Mutations in a nanobody directed at nucleoid-associated protein CFX0092_A2887

The target is nucleoid-associated protein CFX0092_A2887 from Chloroflexota.

Target sequence: MTKRSFHGKPKKKTGSPNDMLGQVQKMQQEMAAAQNALEAETVTVTAGGGAITVIITGHQRLRGITIDPELLKPEEADFLQDMLVAGINAAIEQSQALAAQRMENITGGIGGMDGLLGGLGLG

Starting nanobody, numbered sequentially: EVQLVESGGGLVQPGRSLTLSCAASGFTISNLFLGWYRQAPGKQRELVAAILNVRTYYADSVKGRFTISRDNAKNSIYLQMNSLRPEDTALYYCAAEDMTAPNGDYWGQGTQVTVSS

Backbone model:
């Protein structure tokens, strides 16, 4: 074969530094896009069989709460407060799980990129 | 297995009393949201009574007539229903909910209460 095979285009070998830089840049773009999407993506947590709902983003920002009108009475205030504390804490946990799952899908789907991100110190 | 089993339903005359029981197995009811729900034909299911922590809730339609309680040692939830009315006729469900888990709801199959002359 020709000497032009020494131009450093080995398809079976590890990628060149330029290939790895391009993969890191694509990963960074995908992670930024996922972070932006998480700001708009929501999880809805219900409690008490739907007596309250809590809507939270993937960035742990509350977007809304609905409350059954039967709980909006002065005599139900203490019960409602306990329901809200439990529901909001559950919403925070589910939001954190959503965010973790989305980041895992990106890094897990690009297996070679995990090593590059670890080497660059990205968190 | 994990389940909630209701009992104590039946046909009773207006003004009488019934006690519903709900036995939990396969999990402990401590620290869970515990509720009794009912659904009449053609109506949405409604929360009738609940316990969360040390607090209780009752729907206005049953205040003063119904009492929810639990016995952690027997792993059971109760609904004492006094002064029953025809409007209380419904399928009654027991539920226990771990709000920290996405699929932490446990529901019984229901027990029928019919209040009629």
């Amino acid at each position: 074969m020709t000497k032009r095979s020494f131009h450093g285009k080995p398809k079976k070998k590890t990628g060149s530094p330029n290939d790895m830089l391009g993969q890191v840049q694509k990963m960074q773009q995908e992670m930024a896009a996922a972070q932006n999407a998480l700001e708009a993506e929501t999880v809805t947590v219900t409690a008490g069989g739907g007596a309250i709902t809590v809507i939270i983003t993937g960035h742990q920002r509350l977007r809304g709460i609905t409350i059954d009108p039967e709980l909006l009475k002065p005599e139900e205030a203490d019960f409602l407060q306990d329901m809200l504390v439990a529901g909001i804490n559950a919403a925070i946990e589910q939001s954190q799980a959503l965010a973790a799952q989305r980041m895992e899908n990106i890094t897990g789907g690009i297996g070679g990129m995990d090593g590059l991100l670890g080497g660059l110190g990205l968190g | 297995e994990v389940q909630l089993v209701e009992s104590g339903g039946g046909l009773v005359q207006p003004g009488r009393s019934l006690t519903l029981s709900c036995a939990a197995s396969g999990f402990t009811i401590s620290n869970l949201f515990l509720g009794w729900y009912r659904q009449a034909p053609g109506k949405q299911r409604e929360l009738v009574a609940a316990i969360l922590n040390v607090r209780t809730y009752y729907a206005d339609s049953v205040k003063g007539r119904f009492t929810i309680s639990r016995d952690n040692a027997k792993n059971s939830i109760y609904l004492q229903m006094n002064s029953l009315r025809p409007e209380d006729t419904a399928l009654y469900y027991c539920a226990a909910e771990d709000m920290t888990a996405p699929n932490g709801d446990y529901w019984g199959q229901g027990t029928q209460v019919t209040v009629s002359s």

All structures and outcomes below are computed rather than measured, and real binding may differ.

Step 1 introduces L52N+Y57E+P102H into the starting binder, the initial reference. In CDR2, Leu52 touches target Phe79, Asp82 and Met83, and Tyr57 touches target Glu70, Leu71, Glu76 and Phe79; CDR3 Pro102 meets target Gln94. This variant is predicted to bind far worse than the reference. It has no reliable pose, perhaps because polar groups replace hydrophobic contacts and Glu57 faces acidic residues.

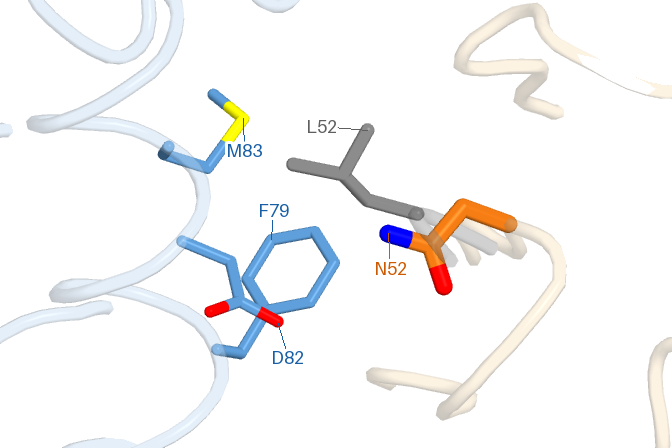
L52N overlaid on the earlier pose near target Phe79, Asp82 and Met83, with the old side chain gray, the new orange and target residues blue. Throughout, dashed lines are the polar contacts of just the one model drawn; the discussion ignores those that don't recur across predictions.

Step 2, F33W, enlarges a CDR1 ring resting against target Gly48, Phe79 and Met83. The prediction is a worse binder. Its placement is uncertain, suggesting that the indole fits this patch poorly.

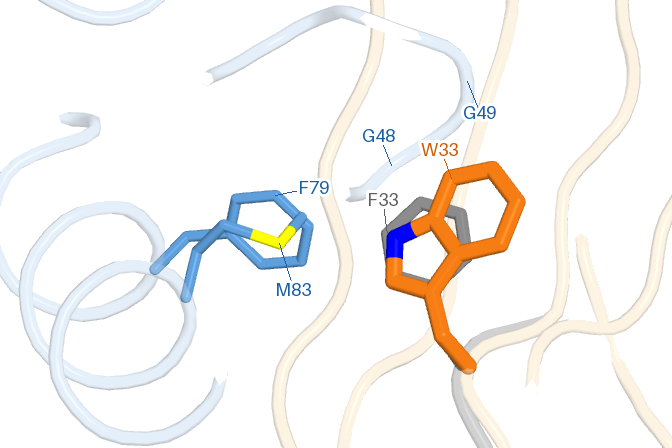
F33W beside target Gly48, Gly49, Phe79 and Met83.

Step 3, F33Y+A50K+Y57F, alters three binder residues that all contact target Phe79. The computed change in binding is a large decrease. No dependable pose emerges; crowding a charged lysine against that ring is one possible cause.

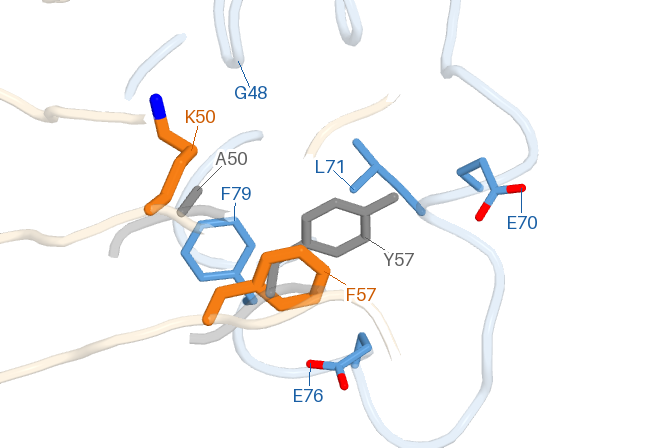
Y57F and A50K near target Gly48, Leu71 and Phe79.

Step 4 is F33H+R55K+M99F. Besides the CDR1 ring, it replaces CDR2 Arg55, salt-bridged to target Asp78 and Asp82, and CDR3 Met99, which lies against target Ala47, Met83 and Ala86. The nanobody is now expected to bind much less readily. It cannot be placed confidently, though disturbing two hydrophobic partners of target Met83 may contribute.

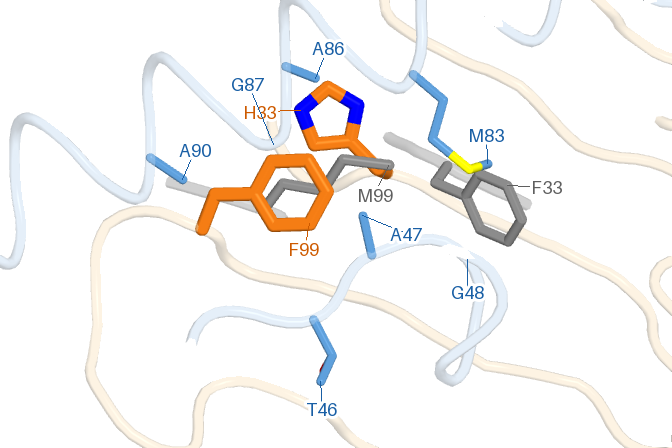
M99F and F33H near target Ala47, Gly48, Met83 and Ala86.

Step 5, T56I+Y57I+P102S, changes binder Thr56, which grazes target Glu76 and Phe79, along with the neighboring tyrosine and the proline facing target Gln94. Predicted affinity holds roughly steady, and the reference stays. Binder Ile57 keeps the tyrosine's partners except Glu70, and Ala50 leaves target Phe79. New backbone hydrogen bonds involving target Glu70, Lys73 and Gln94 may offset these losses.

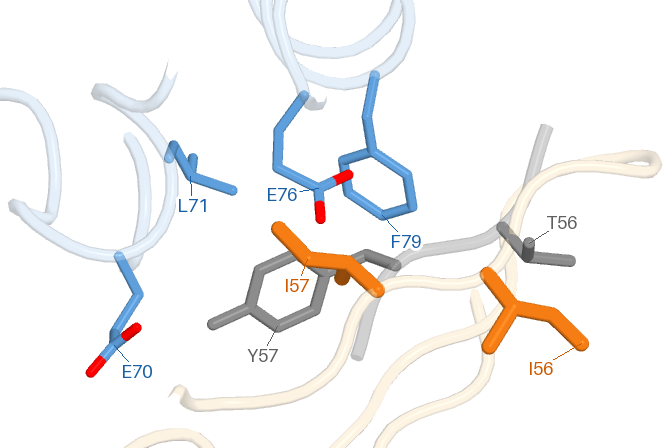
Y57I and T56I beside target Glu70, Leu71, Glu76 and Phe79.

Step 6, F33Y+Y57F+Y58P, alters two rings touching target Phe79, plus CDR2 Tyr58, which only brushes target Glu76. With these mutations, the modelled complex is weaker. Its contacts are unresolved; proline may distort the CDR2 backbone.

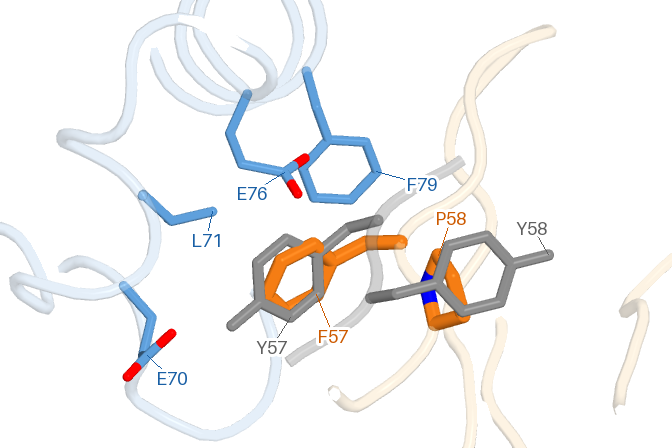
Y57F and Y58P beside target Glu70, Leu71, Glu76 and Phe79.

Step 7, R55N, replaces the arginine that lies against target Asp78 and Phe79 and pairs with Asp78 and Asp82. This binder is predicted to outperform the reference, and replaces it. Asn55 keeps the packing and trades both salt bridges for a hydrogen bond to target Asp82. A short amide may cost less to immobilize and desolvate than arginine.

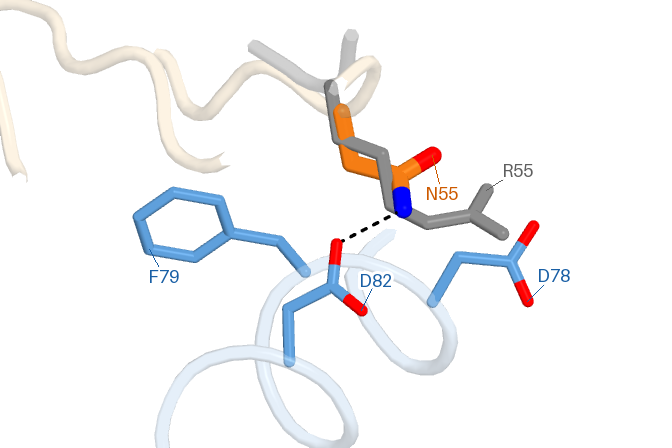
R55N beside target Asp78, Phe79 and Asp82.

Step 8, F33Y+L52N+M99E, changes three binder residues surrounding target Met83. The prediction is a far worse binder. No trustworthy pose results, plausibly because asparagine and glutamate cover a nonpolar patch poorly.

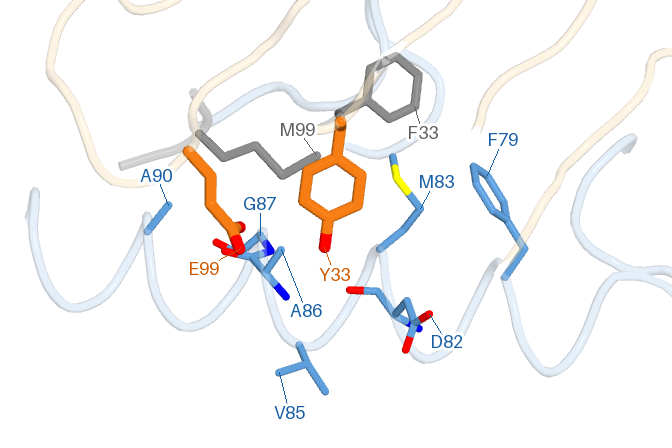
M99E and F33Y overlaid on the earlier pose near target Phe79, Met83 and Ala86.

Step 9, N55T+Y57S+P102M, replaces the asparagine bonded to target Asp82, the tyrosine over target Leu71 and Phe79, and the proline beside target Gln94. The computed change in binding is negligible, so the reference stays. Binder Thr55 preserves the hydrogen bond, Met102 touches target Gln94, and Ser57 retains target Phe79 while hydrogen-bonding to target Glu76, perhaps compensating for its smaller surface.

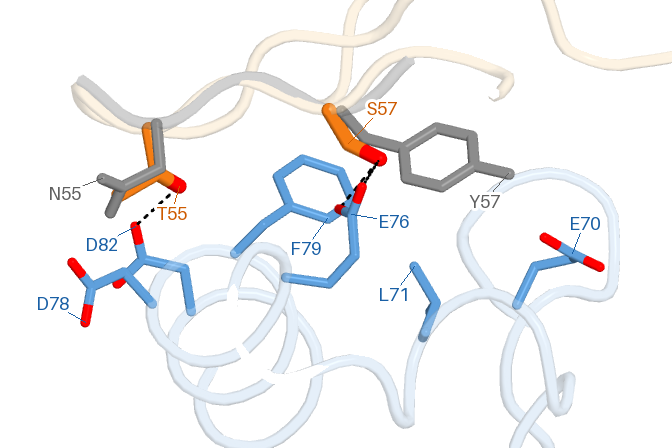
N55T and Y57S beside target Glu76, Asp78, Phe79 and Asp82.

Step 10, L52D, swaps only the leucine contacting target Phe79, Asp82 and Met83. The nanobody is now expected to bind far less readily. Its pose is undetermined, but the carboxylate would probably be partly buried and repelled by target Asp82.

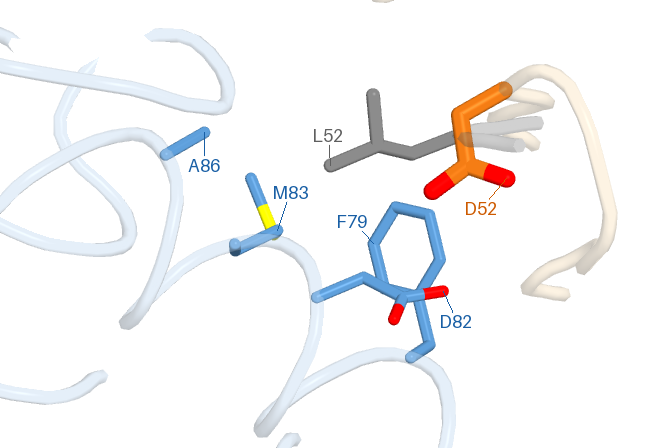
L52D beside target Phe79, Asp82, Met83 and Ala86.

Step 11, T100S+A101T+P102G, changes a CDR3 stretch that skims target Ala90, Glu93 and Gln94, with only the proline in close contact. Predicted affinity is about level, and the reference is retained. All three new residues touch the target lightly, suggesting that the proline's packing is dispensable.

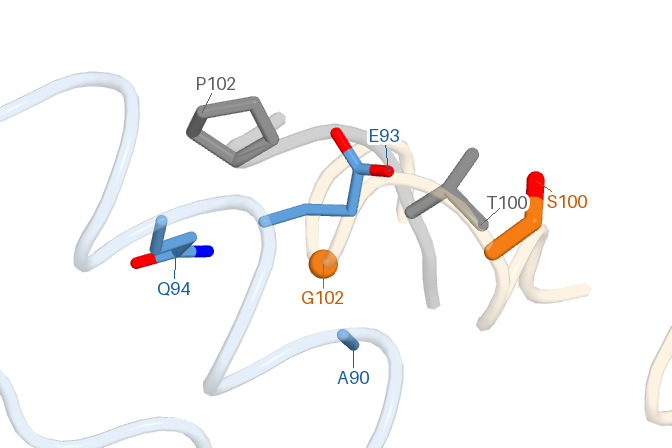
T100S and P102G near target Ala90, Glu93 and Gln94.

Step 12, F33Y+L52F+T100S, alters two binder residues on target Phe79 and Met83, and the threonine grazing target Ala90 and Glu93. With these mutations, the modelled complex is tighter, and this design becomes the reference. Binder Tyr33 keeps the old ring's contacts, Ser100 stays peripheral, and Phe52 covers target Asp82, Met83 and Ala86, leaving Phe79. The larger side chain may fit the helix better, although its contribution is not isolated.

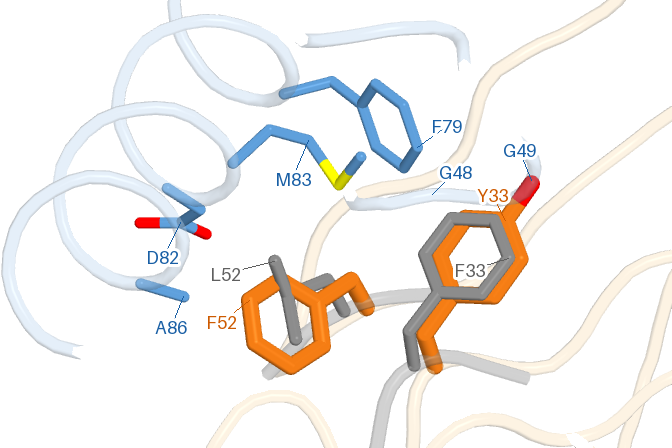
L52F and F33Y near target Gly48, Phe79, Met83 and Ala86.

Step 13, N53D+N55F+Y57F, replaces two CDR2 asparagines contacting target Asp82 and the tyrosine over target Leu71 and Phe79. This variant is predicted to fall far short of the reference in binding. It lacks a reliable pose, possibly because target Asp82 loses a hydrogen-bond donor and gains an acidic neighbor.

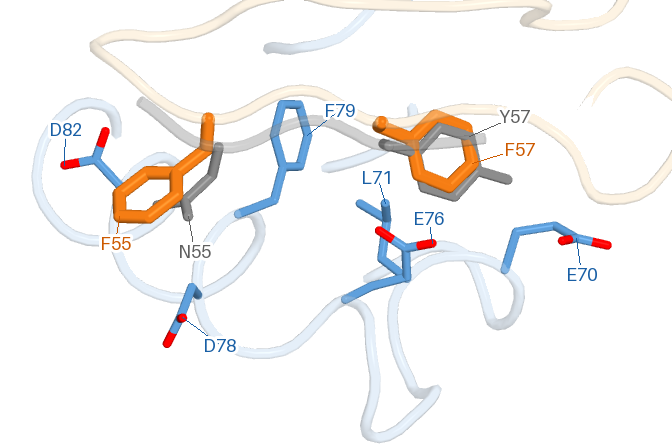
Y57F and N55F beside target Glu76, Asp78, Phe79 and Asp82.

Step 14 is A101L+P102G+D105I, in CDR3. Binder Pro102 rests on target Gln94, while Ala101 and Asp105 make no steady contact. The prediction is a better binder, which becomes the reference. The Leu101 backbone hydrogen-bonds to target Gln94, Met99 gains target Gly48, and Gly102 and Ile105 touch the target only lightly. The loop may settle more favorably, or losing a negative charge may suit this acidic target.

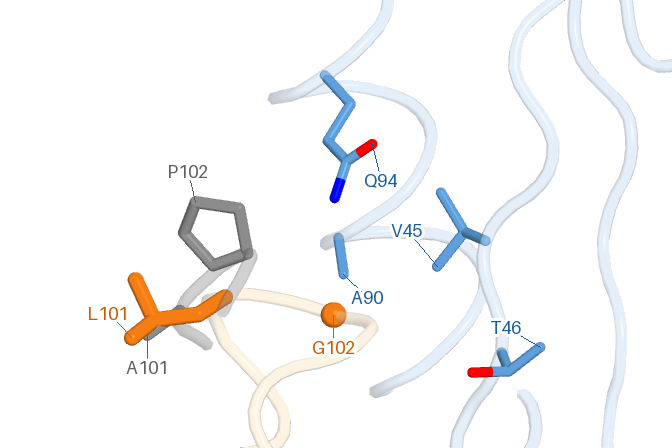
P102G and A101L near target Val45, Thr46, Ala90 and Gln94.

Step 15, M99K, replaces the methionine nestled among target Ala47, Gly48, Met83 and Ala86. The computed change in binding is a decrease. Binder Lys99 touches target Ala47 and Ala90 and bonds to the target Thr46 backbone, but the other methionine contacts and the binder's Leu101 hydrogen bond disappear. The charge probably steers the side chain away from the nonpolar patch.

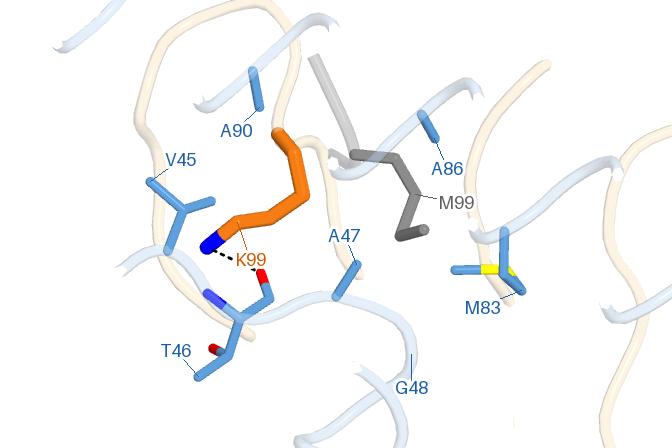
M99K near target Thr46, Ala47, Met83 and Ala90.

Step 16, Y33R, replaces the ring now lying against target Gly48 and Met83. The nanobody is expected to bind much less readily. Binder Arg33 keeps both partners, while Met99 loses target Gly48 and framework Lys63 nears the like-charged target Lys73. These shifts hardly explain so large a loss; burying a charge may.

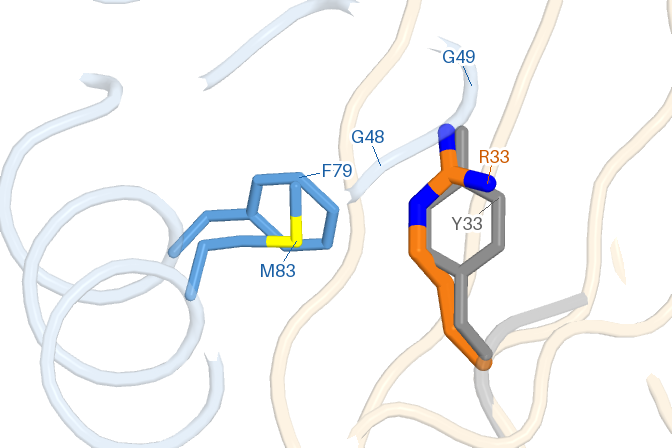
Y33R beside target Gly48, Gly49, Phe79 and Met83.

Step 17 is Y57K+G102A+N103G. Binder Tyr57 covers target Glu70, Leu71, Glu76 and Phe79, Gly102 skims the surface, and Asn103 lies on target Val45, hydrogen-bonding to target Thr44 and Thr46. Predicted affinity goes down. Binder Lys57 keeps the tyrosine's partners and forms a salt bridge with target Glu76, Ala102 meets target Gln94, and Phe52 reaches target Phe79. However, Gly103 lacks the asparagine's hydrogen bonds and Leu101 loses its own, which may outweigh those gains.

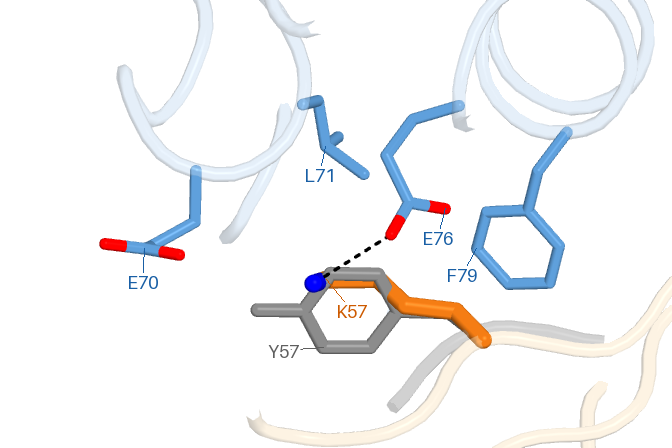
Y57K beside target Glu70, Leu71, Glu76 and Phe79.

The best design comes from step 14 and carries F33Y+L52F+R55N+T100S+A101L+P102G+D105I. It is predicted to bind far better than the start, with moderate confidence in the modelled interface.

Final sequence: EVQLVESGGGLVQPGRSLTLSCAASGFTISNLYLGWYRQAPGKQRELVAAIFNVNTYYADSVKGRFTISRDNAKNSIYLQMNSLRPEDTALYYCAAEDMSLGNGIYWGQGTQVTVSS

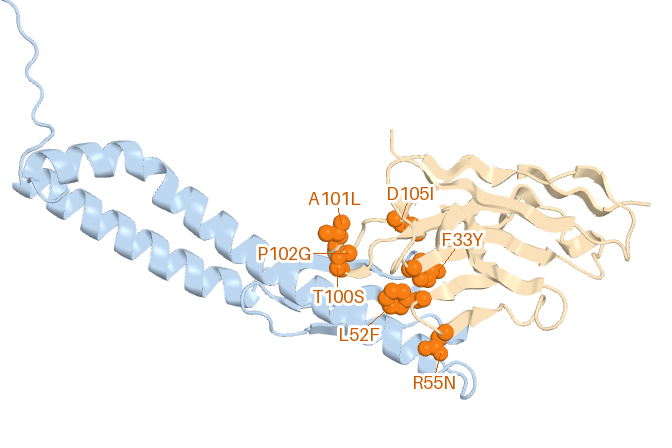
The final complex, with the target pale blue, the binder pale orange and side chains differing from the start as orange spheres.

Overall, the predictions favor uncharged, largely hydrophobic side chains around target Gly48, Met83 and Ala86: tyrosine or phenylalanine at binder position 33, phenylalanine or leucine at 52, and methionine at 99. Beside target Asp82 they favor short, neutral hydrogen-bond donors, with asparagine retained at binder position 53 and asparagine or threonine at 55. Binder Ala50 and Tyr57 cover target Phe79, although isoleucine and serine at 57 are tolerated in combinations. The preferred CDR3 hydrogen-bonds to target Gln94 through the Leu101 backbone, and to the target strand at Thr44 and Thr46 through Asn103.

The predictions argue against tryptophan or arginine at binder position 33, aspartate at 52 and lysine at 99. Lysine at 50, aspartate at 53, phenylalanine at 55 or 57, proline at 58 and glycine at 103 also warrant caution, though that evidence comes only from combined mutations.